User: The target is an ATP-binding protein from Actinomycetota, possibly just one domain of it: MKFDDRTIVPDMRSFRAHPSALFEIRQFVREHAAAASLPEQMTNDLLLAVSEAAANSIIHTTTAAIQLSWARDGECVEIEVRDTGIFKKRVRIAEVEGRGGHGIPLMMALVDRLTIEEGTQRRPGTLVRLVKCRT

The starting minibinder is: MEKPTRITIDFRNPAAFTPARMEEVARFILSHNSGVDPVELARFLIEKLSKKDRRKGAELMLQVLDSLEEDSDIDPKKIRRAKRYLRKYL

Modelled complex:
């Protein structure tokens, strides 16, 4: 057996794609950040970035659930926010709510690496991967 | 496939964030997300470039906005505001 079997196993949890889930999602992040003894600023940055990613998934509203995963790899934390939304006509939510599209620039300012993967007609949904590392 | 389906943005290596990379990131985000405010995106991305690269970055981002203006759902007023912002770097 190889010692490289120390694959980091993410802790995954599904949440309803509904505004009420934002509180539960933040609690999920807080619990893991506390267990990992993360610095307060790092935890706050992760909470804000995850909230932006989850809110974006909720706005698309074609999925019943949002899946989060938490993994730690040394000095870094990796959080994935995944939905299975079916392609929808774009809705100008930012104009209706008076908000600009702040989510992506804000996430980029809060994390060290951001991956966005858009689904296809065969495999709809969006994946947002947020990586932040201790300084 | 003409449009990429994934983009990874990593600012930990400043030397890797070039005007060409910035153009690629901007094109991906604006092509896939009409709700993004192009002024806010432009400000963020330009400020991540080294100061010597900001003029070239602005030139490339103006080209991105020009190419998207005809084929995107982005509010034309926001595109004009983003172009006005970017011209300050020329």
């Amino acid at each position: 057996m190889k010692f490289d079997d120390r694959t980091i196993v993410p802790d995954m949890r599904s949440f309803r794609a509904h505004p009420s889930a934002l509180f539960e999602i933040r609690q999920f992040v807080r619990e893991h950040a506390a267990a990992a003894s993360l610095p307060e600023q790092m935890t706050n940055d992760l909470l804000l970035a995850v909230s932006e990613a989850a809110a974006n998934s909720i706005i698309h509203t074609t999925t019943a659930a949002i899946q989060l995963s938490w993994a730690r790899d040394g000095e870094c934390v990796e959080i994935e926010v995944r939905d299975t939304g079916i392609f929808k006509k774009r809705v100008r939510i930012a104009e209706v709510e008076g908000r600009g599209g702040h989510g992506i620039p804000l996430m980029m300012a809060l994390v060290d690496r951001l991956t966005i993967e858009e689904g296809t007609q065969r495999r709809p949904g969006t994946l947002v991967r947020l990586v932040k590392c201790r300084t | 496939m003409e449009k990429p389906t994934r983009i990874t943005i990593d600012f930990r290596n400043p030397a890797a964030f070039t005007p060409a990379r910035m153009e690629e990131v901007a094109r991906f985000i604006l092509s896939h997300n009409s709700g993004v405010d192009p002024v806010e995106l432009a400000r963020f991305l330009i400020e991540k470039l080294s100061k010597k690269d900001r003029r070239k970055g602005a030139e490339l981002m103006l080209q991105v906005l020009d190419s998207l203006e005809e084929d995107s759902d982005i509010d034309p007023k926001k595109i004009r505001r983003a172009k006005r912002y970017l011209r300050k770097y020329l």

Where do they meet?

Expert: The binder's first strand pairs with the target strand running through Leu114 and Ile116, while two binder helices cover target Ile104, Pro105, Met108 and Ala109. All structures and binding effects here are computed estimates, untested by experiment. Each round modifies the incumbent, the best design so far.

User: What would you expect from D10R+F28M?

Expert: Much weaker predicted binding, with no reliable pose. Strand residue Asp10 lies against target Arg113, where arginine could be repelled. Phe28, in the first helix, also gives up its ring against target Ile116, so either substitution could be responsible.

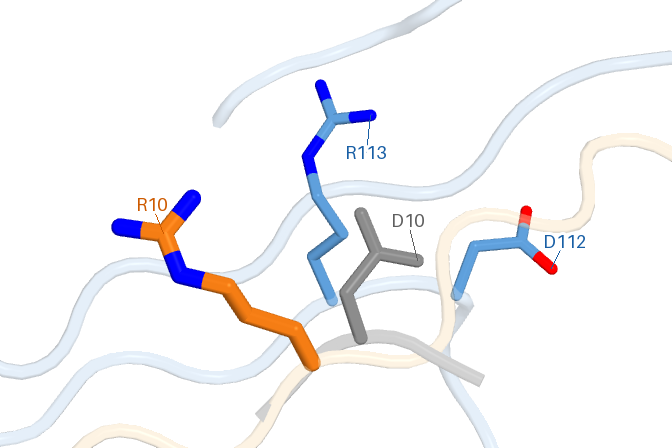
D10R near target Asp112 and Arg113, with the old side chain gray, the new one orange and target residues blue. Each close-up shows one of several predicted models, with close polar atoms joined by dashes; the text follows the consensus of the predictions, so the two can differ.

User: Is T8I+R12K a downgrade from the incumbent?

Expert: Yes, a predicted downgrade. On the strand, Ile8 still meets target Arg113 but lacks threonine's hydroxyl for hydrogen bonding to target Thr115. In the following loop, Lys12 only grazes target Asp112, which arginine rested against.

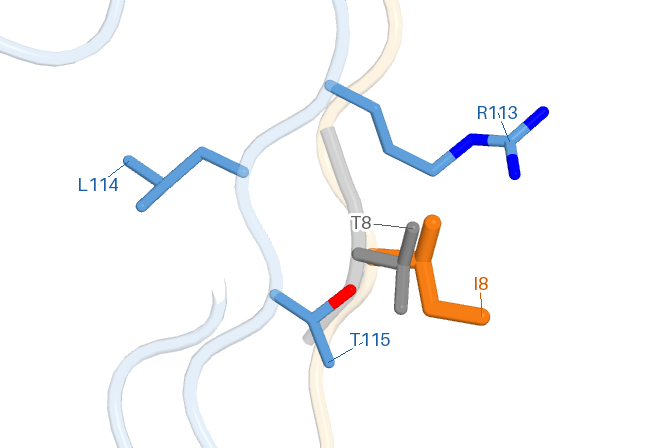
T8I with target Arg113, Leu114 and Thr115.

User: Does F28L+D73R leave affinity intact?

Expert: No, predicted affinity drops, and the pose is uncertain. Leucine may cover target Ile116 less well than Phe28, while loop position 73 brings a positive charge where aspartate brushed target Arg90.

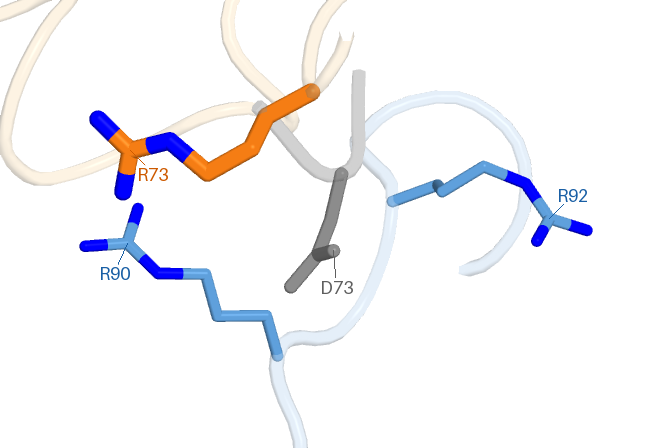
D73R with target Arg90 and Arg92.

User: Claim: G35S+L41I and the incumbent bind about equally. True or false?

Expert: False; the variant is predicted to bind worse. Loop residue Gly35 has a backbone hydrogen bond to target Gly101 that serine loses, perhaps by restricting the loop's shape. Ile41, in the second helix, contacts target Pro105 more fully than leucine, apparently without compensating.

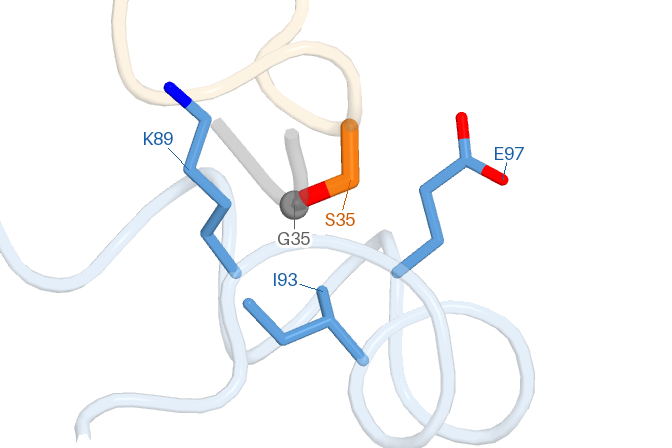
G35S with target Lys89, Ile93 and Glu97.

User: What should I expect from I9L+R12W?

Expert: Far weaker predicted binding, without a dependable pose. Ile9 touches target Met108 and pairs with target Leu114, and leucine generally suits strands less well. Tryptophan might also crowd target Asp112.

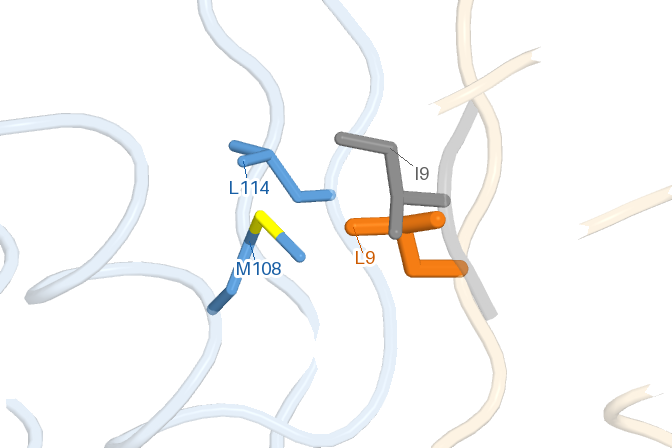
I9L with target Met108 and Leu114.

User: Should R12L+H32R count as a downgrade?

Expert: No, a predicted upgrade, and it becomes the incumbent. Leu12 removes a positive charge near target Arg113 and nestles against that residue, Asp112 and Cys133. In the first helix, Arg32 turns histidine's simple contact with target Glu118 into a salt bridge. Either or both could help.

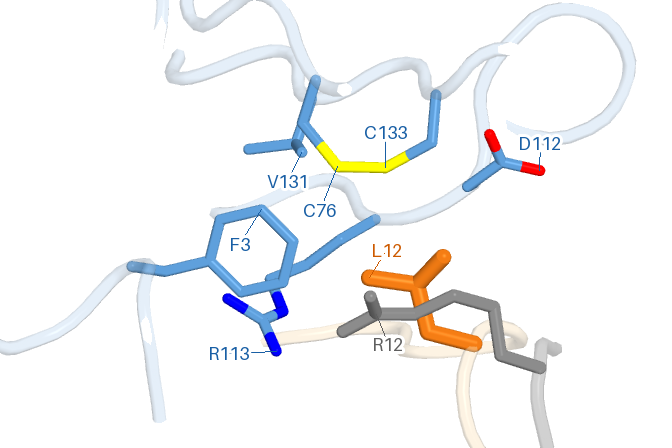
R12L with target residues including Asp112, Arg113 and Cys133.

User: Does affinity survive S34P+F44K?

Expert: No, predicted affinity falls sharply. Phe44, in the second helix, covers target Met108 and Ala109; lysine keeps only Ala109. Loop residue Pro34 loses serine's faint contact with target Gly101. Binder Ile29 also leaves target Met108, although Leu41 reaches it.

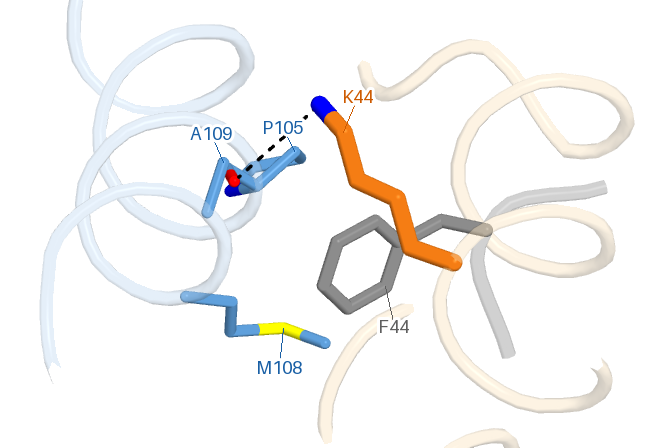
F44K with target Pro105, Met108 and Ala109.

User: True or false: K3N+R32A binds about as well as the incumbent?

Expert: False; it binds far worse in the prediction. Alanine cannot form the salt bridge to target Glu118. That seems likelier to matter than the N-terminal substitution, since Lys3 only skimmed target Thr120.

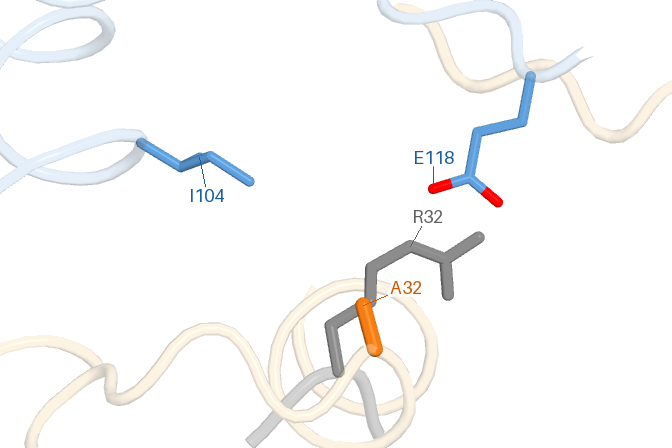
R32A with target Ile104 and Glu118.

User: What would A16S+F44K do?

Expert: Expect much weaker binding. Loop position 16 has no lasting target contact either way. Lys44 meets target Pro105 and Met108, but the pose shifts and binder Ile29 again leaves Met108. Both lysine variants suggest that Phe44 helps seat the helices in this incumbent.

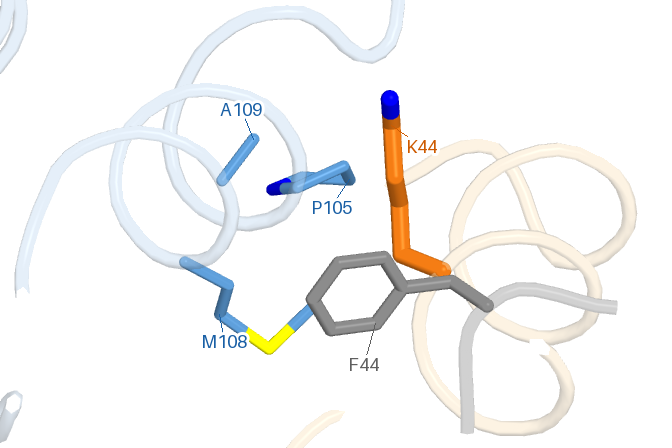
F44K with target Pro105, Met108 and Ala109.

User: Is I9Y+F44L a step down?

Expert: Yes, a large predicted one, leaving no trustworthy pose. Tyrosine may be too bulky where Ile9 fits against target Met108 and Leu114, and leucine offers Met108 less surface than Phe44.

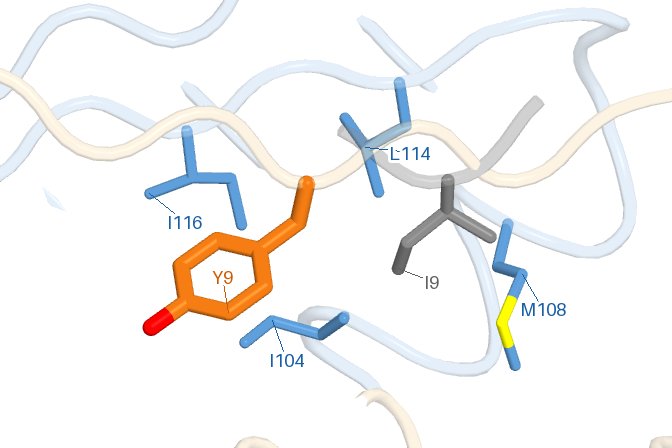
I9Y laid onto the earlier design's pose, with target Ile104, Met108, Leu114 and Ile116.

User: Does I7V+R32V preserve affinity?

Expert: No, predicted affinity drops steeply. Val7 retains the strand's backbone hydrogen bond to target Ile116. Val32, however, just grazes target Phe87 and cannot bridge to Glu118, again suggesting that arginine matters.

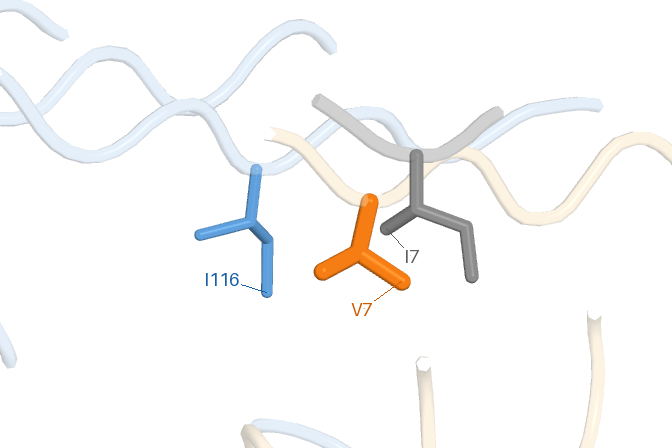
I7V with target Ile116.

User: Claim: E2K+T8N matches the incumbent. True?

Expert: False; predicted binding is worse. Asn8 keeps the hydrogen bond to target Thr115 but loses contact with Arg113, so that bond alone may be insufficient. Near the N-terminus, Lys2 loses glutamate's light touch on target Thr120.

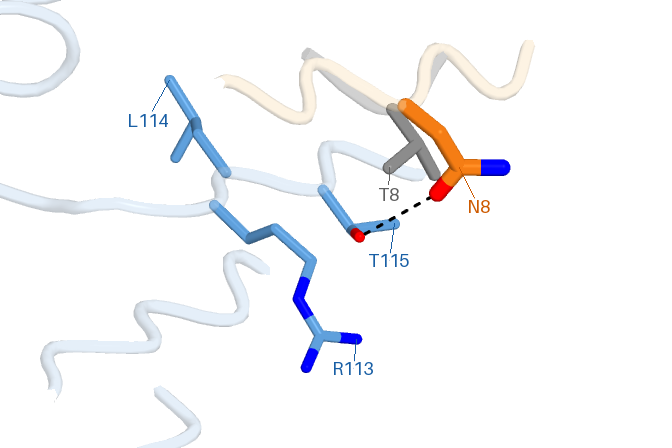
T8N with target Arg113, Leu114 and Thr115.

User: What do you expect from I7L+L12A?

Expert: Much weaker predicted binding. Leu7 preserves the backbone pairing with target Ile116, but Ala12 hardly reaches target Asp112 and loses Arg113 and Cys133. Position 12 probably needs nonpolar bulk as well as neutrality.

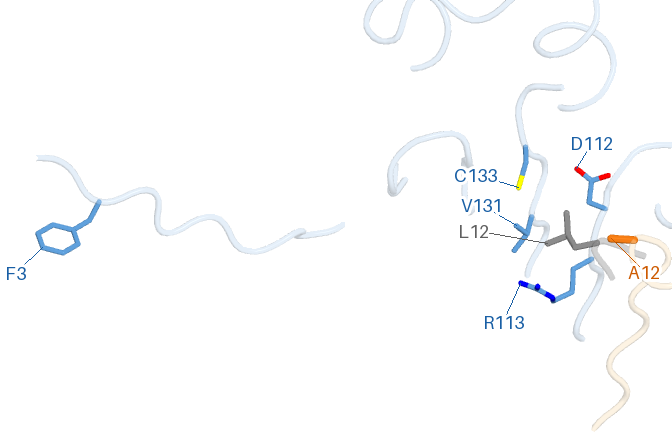
L12A with target residues including Asp112, Arg113 and Cys133.

User: Would K3L+R32G be a downgrade?

Expert: Yes, according to the prediction. Leu3 finds no stable contact, and Gly32 forfeits the salt bridge to target Glu118. The contacts do not explain why this costs less than the alanine and valine variants.

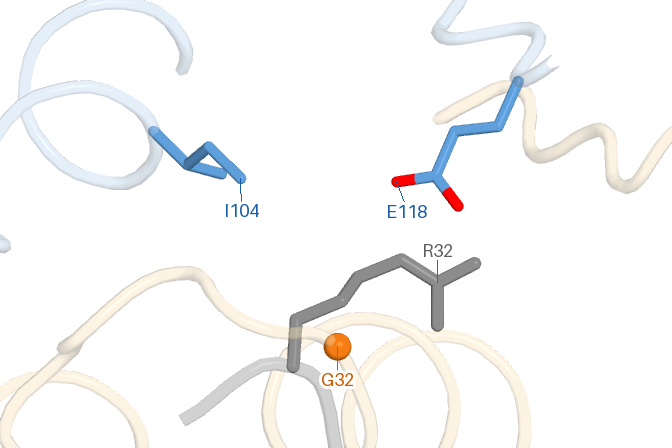
R32G with target Ile104 and Glu118.

User: Is affinity intact with I9Y+N33Q?

Expert: No, predicted affinity plunges and the pose is unresolved. Loop residue Asn33 has no persistent target contact to lose, so suspicion again falls on tyrosine crowding target Met108 and Leu114.

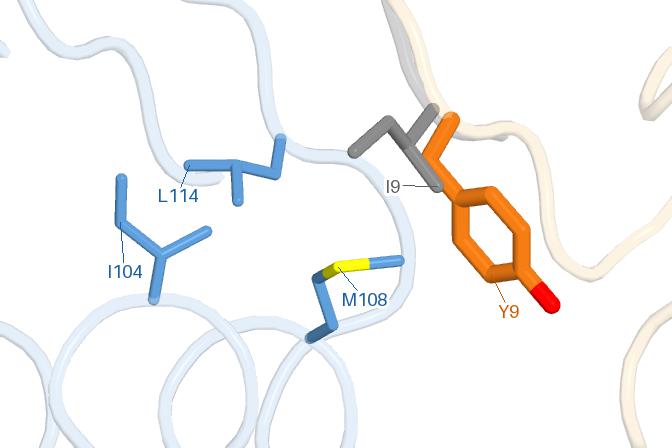
I9Y with target Ile104, Met108 and Leu114.

User: True or false: S34P+L45F binds about like the incumbent?

Expert: False; it is predicted to bind better and takes over as incumbent. Neither new side chain explains this directly: Pro34 makes no lasting contact, and Phe45, in the second helix, touches target Met108 less than leucine did. The helices may settle differently, since binder Ile29 moves from target Met108 to Pro105 while binder Leu41 gains Met108.

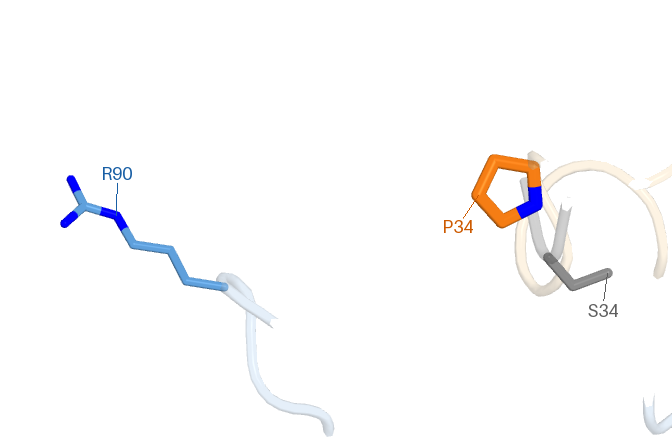
S34P with target Arg90.

User: What would you expect from T8Q+F44K?

Expert: Stronger predicted binding, making this the incumbent. The longer Gln8 keeps the hydrogen bond to target Thr115 and lies against both it and Arg113. Lys44 retains phenylalanine's current contacts, target Pro105 and Ala109, presumably through its hydrocarbon stem. Phe44 had already left target Met108, which may explain why lysine is now tolerated, though its own contribution is unknown.

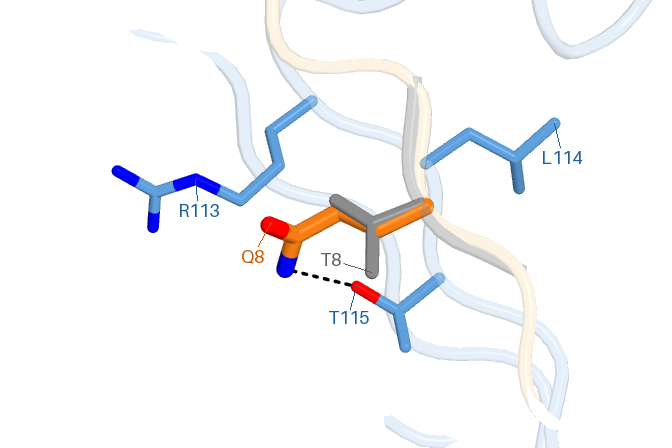
T8Q with target Arg113, Leu114 and Thr115.

User: Is R6K+F11M a downgrade?

Expert: Yes, a large predicted downgrade. On the strand, Lys6 keeps the salt bridge to target Glu117 and sheds arginine's like-charge approach to target Arg129. Loop residue Met11 keeps the backbone bond to target Asp112 but loses phenylalanine's packing against it and Met108, the likelier cost.

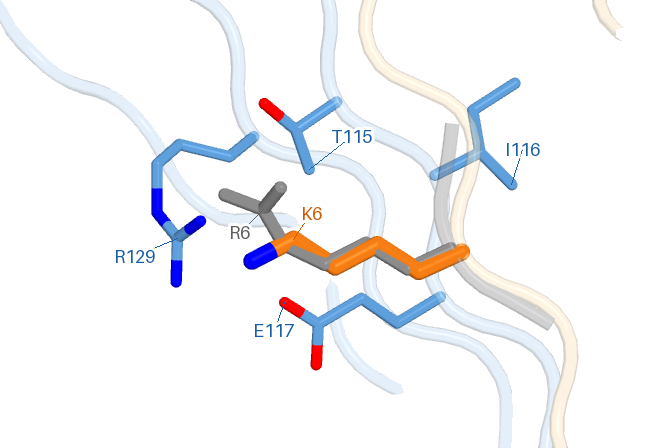
R6K with target Thr115, Ile116, Glu117 and Arg129.

User: Does F11N+K44I leave affinity intact?

Expert: No, predicted affinity falls a long way. Small, polar Asn11 loses all of Phe11's steady contacts, and binder Gln8 loses its hydrogen bond to target Thr115, suggesting a loosened strand. Ile44 keeps target Pro105 and trades Ala109 for Met108.

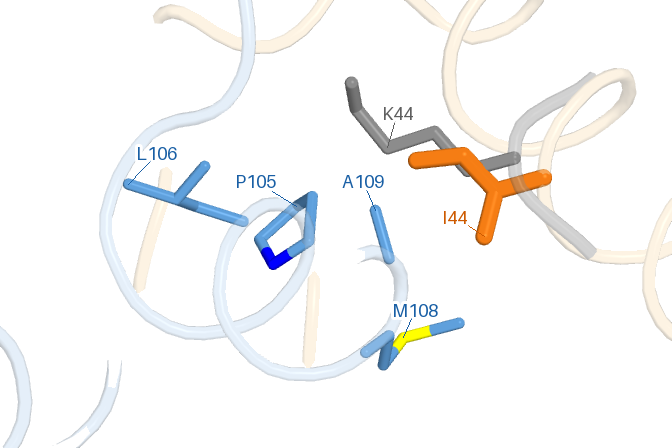
K44I with target Pro105, Leu106, Met108 and Ala109.

User: Which design is best overall?

Expert: The one carrying T8Q+R12L+H32R+S34P+F44K+L45F, predicted to bind far better than the start, with a confidently modelled interface: MEKPTRIQIDFLNPAAFTPARMEEVARFILSRNPGVDPVELARKFIEKLSKKDRRKGAELMLQVLDSLEEDSDIDPKKIRRAKRYLRKYL

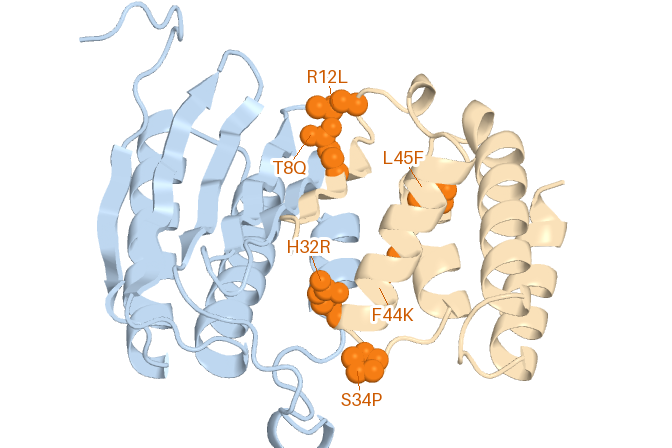
The final complex, with the target pale blue, the binder pale orange and side chains differing from the start as orange spheres.

User: What does this target want from a binder?

Expert: The predictions favor backbone pairing from binder positions 5, 7, 9 and 11 to target Glu118, Ile116, Leu114 and Asp112. They favor nonpolar Ile9 and aromatic Phe11 against target Met108, Leu12 beside target Cys133, and Gln8 spanning target Arg113 and Thr115. Binder Phe28, Ile29 and Leu41 cover the hydrophobic patch around target Ile104 and Pro105.

Complementary charges border this core: binder Arg6, Asp10, Arg32 and Lys48 pair with target Glu117, Arg113, Glu118 and Asp112, respectively.

Since substitutions came in pairs, individual effects remain inferences. The predictions argue against positive charge near target Arg113, tyrosine at binder position 9, losing the rings at 11 or 28, alanine at 12, and small neutral residues at 32. Position 44 depends on context: lysine appears acceptable only alongside Gln8, Pro34 and Phe45.